# Side-chain swaps in a minibinder against uroporphyrin-III C-methyltransferase

The target was a bacterial uroporphyrin-III C-methyltransferase.

Target sequence: MVYVKRVYETADPGDGERFLVERLWPRGIAKKELVMTAWIKEAAPSSELRRWFGHDPARWDEFRRRYFAELDRRPQVLQPILEAARRGSITLLYSARDTEHNSAVALAEYLSGHPSRTTEPVEHSQPGNGR

Starting minibinder: SKEEHEAEAQRLAFRIYKLAKERGDLREIERLIRRLHYHVEMAEFADLLARYFKDLRAALRKGNYDKLKKVAERVLRRFGIDDPDKYFKEKYGL

Computed backbone of the complex, before any changes:
């Protein structure tokens, strides 16, 4: 299973291995305070794609298509995440306020379509403080 | 490489932090801010730091060393550096 969770929500043992896939460190949380397995900056969307998307929900479908194409061209950046997913559940961490249209949600969808992975839908991890 | 530009950006942000903490030469701080901006542009994440550059330049115009230091610390936190003095001492002997 591949979950998505905001970095500000409480970590849960059911999260499994926890990966941050962002270009820069999230605001408002110290590195020592975040429970995570790894910060995989290389798997984040390109700067050009991120700027073009601009968090615009109207661009979500095209953002997904372009991001998946980027991941297809550089599959090696996903290896640590894929290996963890074979061992058990994982959680992709994000900082965006839009819980439905962010790169973690797109990456979770991509991983669910991977030939060696489950077809289960992307699920948001359950409650913390909701921040 | 983008990685080299990011590493240089980190060092420049630390130099701004240190010089502001010491109430150093504002013209040197201005040059460091311009160099920092160049390297974050070359590493392709200047858009993510745009607010910090606005704040750095505003603080520079007012000669506000405390604000310069604080904003430089925030930039370093965006690189995952919580304790700049410790990090740079351990990594570079600074």
């Amino acid at each position: 299973m591949v979950y998505v969770k905001r970095v500000y929500e409480t970590a849960d043992p059911g999260d499994g291995e926890r990966f941050l896939v962002e270009r820069l460190w999230p605001r408002g949380i110290a590195k020592k305070e975040l429970v995570m397995t790894a910060w995989i900056k290389e798997a984040a969307p390109s700067s050009e794609l991120r700027r073009w998307f601009g968090h615009d929900p109207a661009r979500w479908d095209e953002f997904r298509r372009r991001y998946f194409a980027e991941l297809d061209r550089r599959p090696q950046v996903l290896q640590p995440i894929l290996e963890a997913a074979r061992r058990g559940s994982i959680t992709l961490l994000y900082s965006a306020r839009d819980t439905e249209h962010n790169s973690a949600v797109a990456l979770a969808e991509y991983l669910s379509g991977h030939p060696s992975r489950t077809t289960e839908p992307v699920e948001h991890s359950q409650p913390g403080n909701g921040r | 490489s983008k990685e080299e530009h990011e590493a240089e950006a980190q060092r420049l942000a630390f130099r701004i932090y240190k010089l502001a903490k010491e109430r150093g030469d504002l013209r040197e701080i201005e040059r460091l801010i311009r160099r920092l901006h160049y390297h974050v542009e070359m590493a392709e994440f200047a858009d993510l730091l745009a607010r910090y550059f606005k704040d750095l330049r505003a603080a520079l115009r007012k000669g506000n060393y405390d604000k310069l230091k604080k904003v430089a610390e925030r930039v370093l936190r965006r690189f995952g550096i919580d304790d700049p003095d410790k990090y740079f001492k351990e990594k570079y002997g600074l």

All structures and binding outcomes described here came from computation, and none was measured at the bench.

## Design 1: aspartate 82 to glutamine

When aspartate 82 was swapped to glutamine, predicted binding became far looser than in the starting design. In that first parent, binder loop residue Asp82 lay against target Ala30 and Lys31 and hydrogen-bonded to the backbone of target Lys31 and Lys32. The variant could not be placed reliably. A short carboxylate suits backbone NH groups, which the longer, neutral glutamine may have matched poorly.

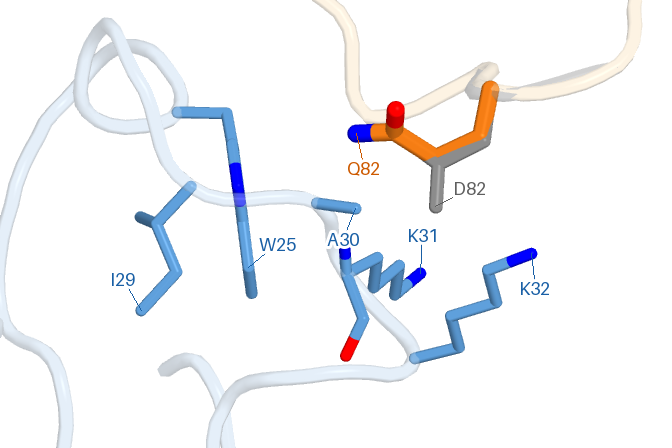
Aspartate 82 (gray) to glutamine (orange), overlaid on the parent's pose, with target Trp25 and Ile29 through Lys32 in blue. Each close-up shows one of several predicted models, with close polar atoms joined by dashes; a bond that most other predictions lack is treated as absent in the text.

## Design 2: leucine 49 to arginine

With the leucine 49 to arginine swap in place, the target was predicted to be engaged far worse than by the parent. Leu49, on binder helix 3, had made a hydrophobic contact with target Leu24. No dependable complex emerged with arginine, plausibly because a long, charged side chain was a poor partner for that nonpolar spot.

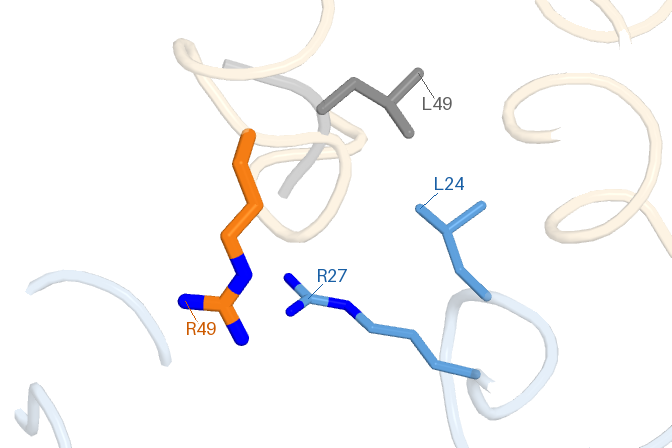
Leucine 49 to arginine, overlaid on the parent's pose, with target Leu24 and Arg27.

## Design 3: glutamate 44 to aspartate

Computed affinity after glutamate 44 to aspartate stood about level with the parent's. This binder loop residue kept its backbone hydrogen bond to target Ser47, and the aspartate also rested against that serine and formed a salt bridge with target Arg51. The added contacts brought no clear benefit, so Glu44 stayed.

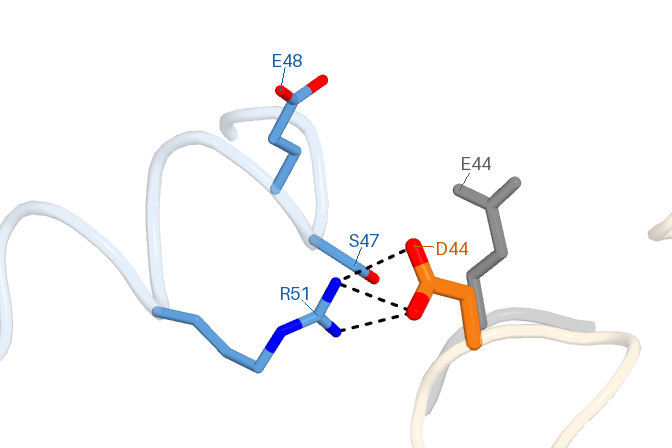
Glutamate 44 to aspartate, with target Ser47, Glu48 and Arg51.

## Design 4: glutamate 44 to glutamine

The glutamate 44 to glutamine mutant looked like a large step backward in the predictions, and its position on the target was uncertain. Glu44's backbone hydrogen bond to target Ser47 did not explain this. Since aspartate was tolerated and the neutral amide was not, negative charge near the target's arginines probably mattered more than length.

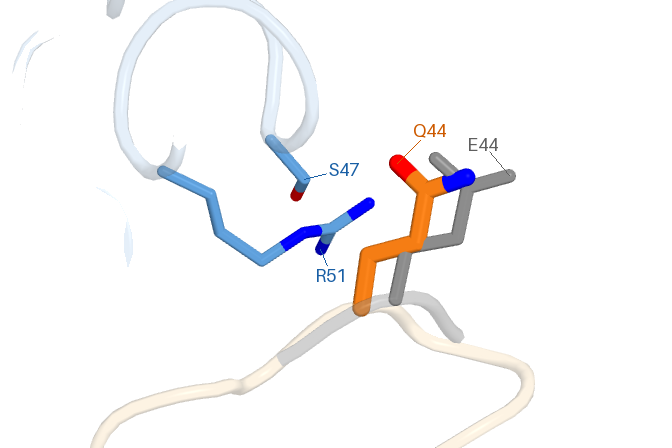
Glutamate 44 to glutamine, overlaid on the parent's pose, with target Ser47 and Arg51.

## Design 5: arginine 78 to phenylalanine

In the calculations, arginine 78 to phenylalanine appeared to compromise binding severely. Arg78, on binder helix 4, had leaned on target Leu24 and Arg27, despite sharing the latter's charge. Both its backbone and its side chain had hydrogen-bonded to the backbone of target Trp25. The variant found no convincing placement, perhaps because a rigid ring fitted badly where the two backbones met.

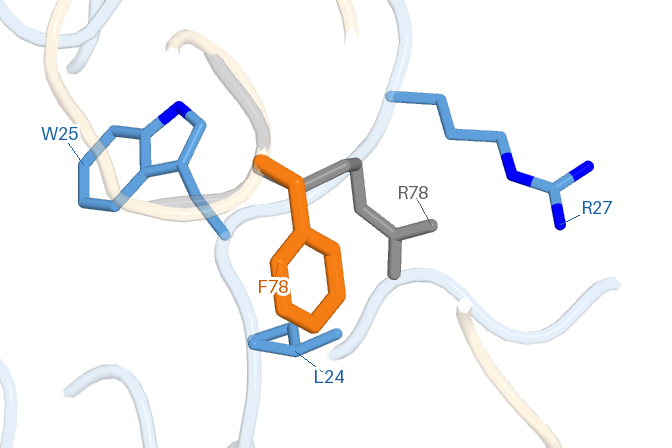
Arginine 78 to phenylalanine, overlaid on the parent's pose, with target Leu24, Trp25 and Arg27.

## Design 6: leucine 48 to phenylalanine

Changing leucine 48 to phenylalanine gave much looser modelled binding. From binder helix 3, Leu48 had nestled against target Leu24 and Arg50, whereas the variant had no well-defined binding mode. Both side chains are hydrophobic, so the likely problem was shape, with a broad ring replacing a smaller, branched group.

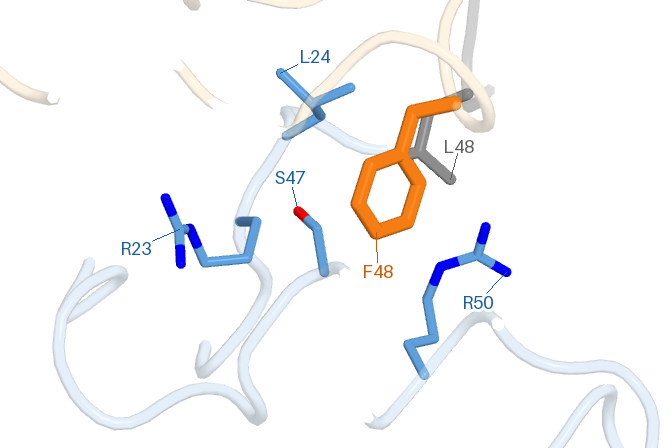
Leucine 48 to phenylalanine, with target Arg23, Leu24, Ser47 and Arg50.

## Design 7: phenylalanine 45 to leucine

With phenylalanine 45 changed to leucine, the binder was predicted to engage the target better than the parent did. Old and new residues at this helix 3 position both touched target Arg23 and Leu24, so the contacts alone did not explain the gain. The smaller leucine may have settled more easily against them. This design became the parent.

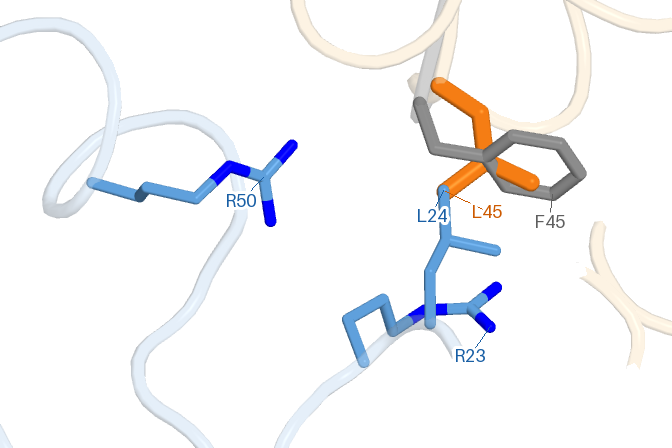
Phenylalanine 45 to leucine, with target Arg23, Leu24 and Arg50.

## Design 8: glutamate 6 to threonine

Expected affinity after glutamate 6 to threonine fell below the parent's. Glu6 had reached from binder helix 1 to form salt bridges with target Arg23 and Lys41. Threonine, short and uncharged, made no lasting contact. The effect seemed to spread, as binder Glu44 lost a backbone hydrogen bond to target Arg50 and binder Leu45 lost its packing against target Arg23.

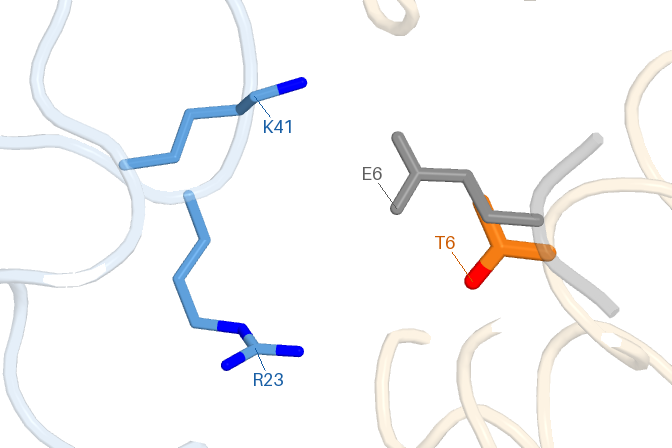
Glutamate 6 to threonine, with target Arg23 and Lys41.

## Design 9: aspartate 47 to leucine

As modelled, the aspartate 47 to leucine mutant looked like a step backward. In the parent, Asp47 on helix 3 formed salt bridges with target Arg50 and Arg51. Leucine still lay against target Arg51 but could form neither bridge, and binder Glu44's backbone hydrogen bond to target Arg50 also disappeared. Packing apparently could not replace charge pairing here.

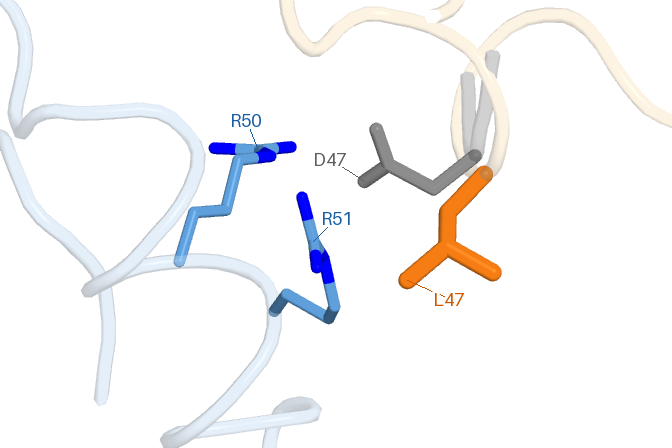
Aspartate 47 to leucine, with target Arg50 and Arg51.

## Design 10: arginine 78 to asparagine

According to the predictions, arginine 78 to asparagine weakened binding greatly. Arginine's contacts with target Leu24, Trp25 and Arg27 gave way to a complex too uncertain to interpret. Asparagine is a poor helix former whose amide can compete for backbone hydrogen bonds, so it may have disturbed the pairing between binder helix 4 and target Trp25.

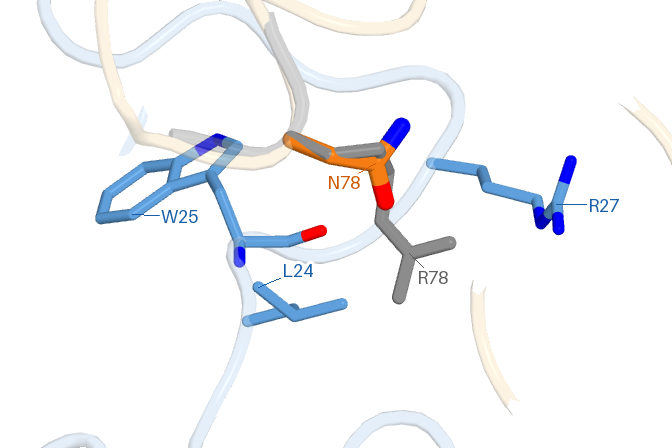
Arginine 78 to asparagine, with target Leu24, Trp25 and Arg27.

## Design 11: glycine 80 to glutamine

When glycine 80 was swapped to glutamine, computed binding became far looser. Gly80, in the binder loop after helix 4, had only grazed target Trp25, Lys31 and Trp39, yet the variant could not be positioned with confidence. Such light contacts explained little. The loop may have needed a backbone shape that favors glycine, or lacked room for a side chain.

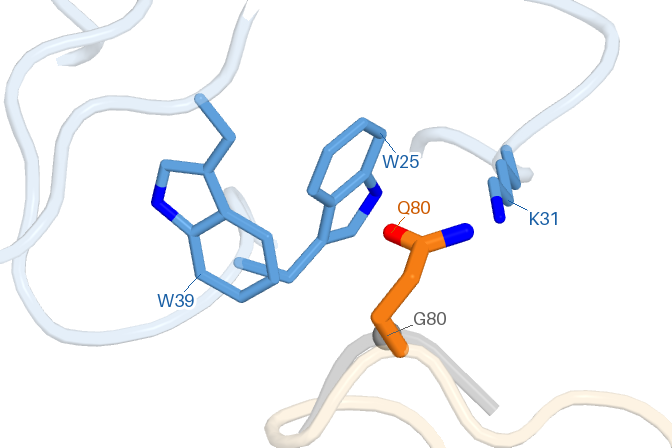
Glycine 80 to glutamine, with target Trp25, Lys31 and Trp39.

## Design 12: arginine 78 to alanine

With arginine 78 to alanine in place, modelled engagement of the target was better than the parent's. Alanine kept only the backbone-to-backbone hydrogen bond with target Trp25, and binder Asp47 lost its salt bridge to target Arg51. Relief of the repulsion from target Arg27 may have outweighed these losses.

Phenylalanine and asparagine had removed the same charge, however, so charge could not be the whole explanation. Alanine, being both small and at home in a helix, probably did so without upsetting the backbone pairing. Ala78 joined Leu45 in the parent.

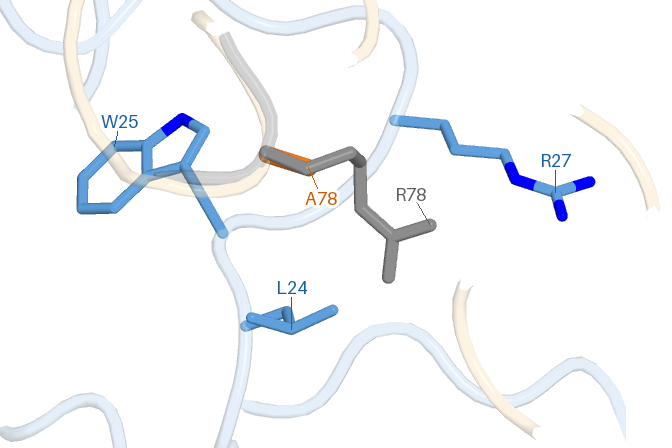
Arginine 78 to alanine, with target Leu24, Trp25 and Arg27.

## Design 13: arginine 51 to glutamate

Predicted affinity after swapping binder arginine 51 to glutamate stood above the parent's. On helix 3, the arginine had pressed against target Arg27, which the glutamate merely brushed. Elsewhere, binder Glu44 gained a hydrogen bond to target Ser47. Glu51 formed no salt bridge, so the benefit may have come from a more favorable charge environment around target Arg27. It was carried forward with Leu45 and Ala78.

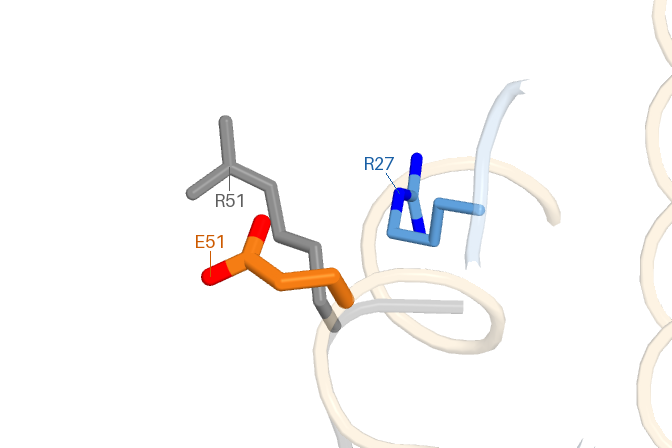
Binder arginine 51 to glutamate, with target Arg27.

## Design 14: leucine 48 to proline

The leucine 48 to proline mutant looked like a major setback in the calculations. In this parent, Leu48 fitted against target Arg23, Leu24 and Arg50, and with proline no trustworthy arrangement remained. Proline lacks the backbone NH that a helix needs, so it probably distorted binder helix 3 as well as removing leucine's packing surface.

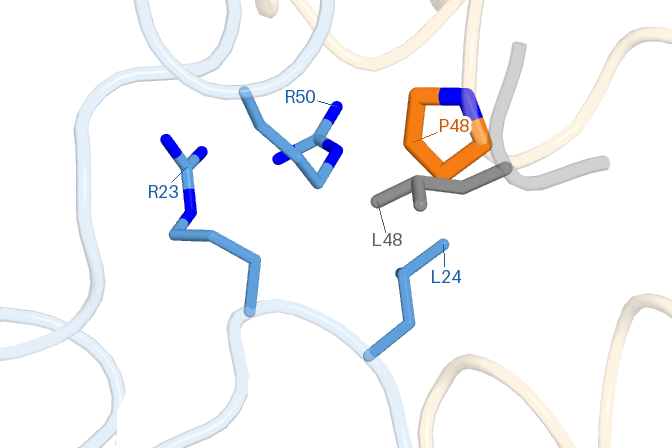
Leucine 48 to proline, with target Arg23, Leu24 and Arg50.

## Design 15: tyrosine 52 to arginine

In the modelling, tyrosine 52 to arginine appeared to compromise binding. Tyr52, on binder helix 3, had rested against target Arg27, and aromatic rings are good partners for arginine's flat, charged end. The swap traded that contact for two neighboring positive charges, which likely repelled each other.

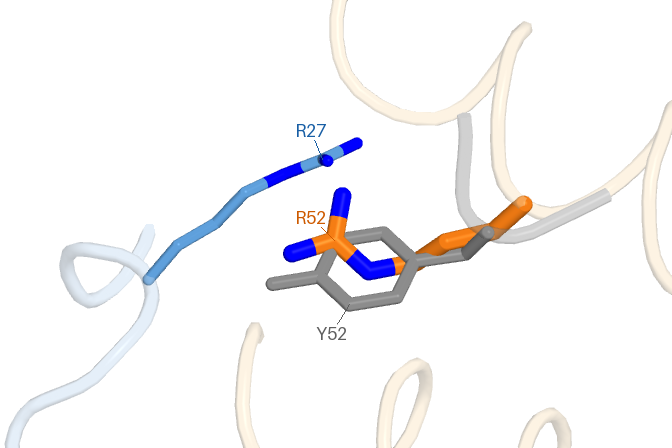
Tyrosine 52 to arginine, with target Arg27.

## Design 16: aspartate 55 to glutamate

Changing aspartate 55 to glutamate left predicted binding about steady. Either acid reached from binder helix 3 to form a salt bridge with target Arg27, suggesting some freedom in length. In the variant, binder Arg74 also brought its positive charge near that target arginine. The parent kept Asp55.

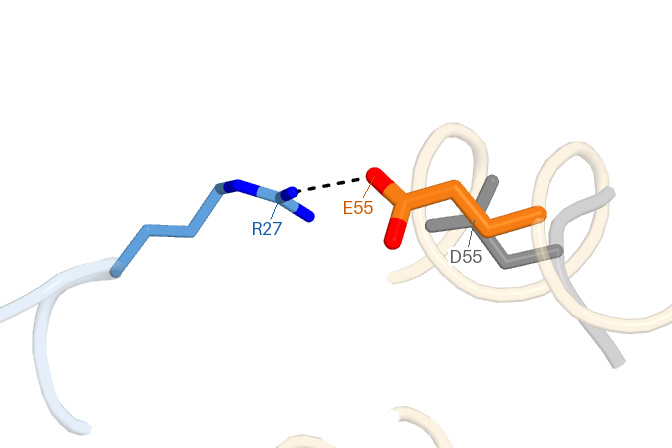
Aspartate 55 to glutamate, with target Arg27.

## The best design and what the predictions favored

Design 13 ranked highest, combining phenylalanine 45 to leucine, arginine 51 to glutamate and arginine 78 to alanine. Its predicted binding was far better than the starting design's, and its interface was modelled with confidence.

Final sequence: SKEEHEAEAQRLAFRIYKLAKERGDLREIERLIRRLHYHVEMAELADLLAEYFKDLRAALRKGNYDKLKKVAERVLRAFGIDDPDKYFKEKYGL

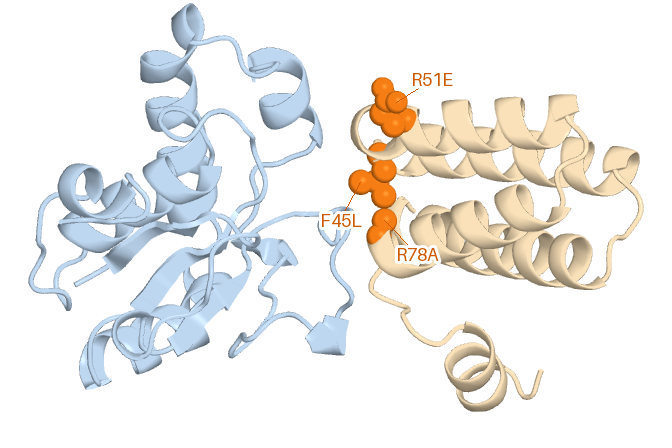
The whole final complex, with the target in pale blue, the binder in pale orange and the side chains that differ from the start as orange spheres.

The predictions favored leucines at binder positions 45, 48 and 49, together covering target Arg23, Leu24 and Arg50. Phenylalanine at 45 or 48, proline at 48 and arginine at 49 all did worse.

Around that patch, they favored acidic binder residues: Glu6 facing target Arg23, Glu44 beside target Ser47 and Arg50, and Asp47 against target Arg50 and Arg51. Target Arg27 was best surrounded by binder Tyr52, Asp55 and Glu51. Either acid served at 44 and 55, whereas the neutral swaps at 6, 44 and 47 were costly, as was arginine at binder position 51 or 52.

Along the target loop from Trp25 to Lys31, they favored small binder residues that supported backbone hydrogen bonds: alanine at 78, glycine at 80 and aspartate at 82. Every larger side chain tried at those positions was predicted to bind less well.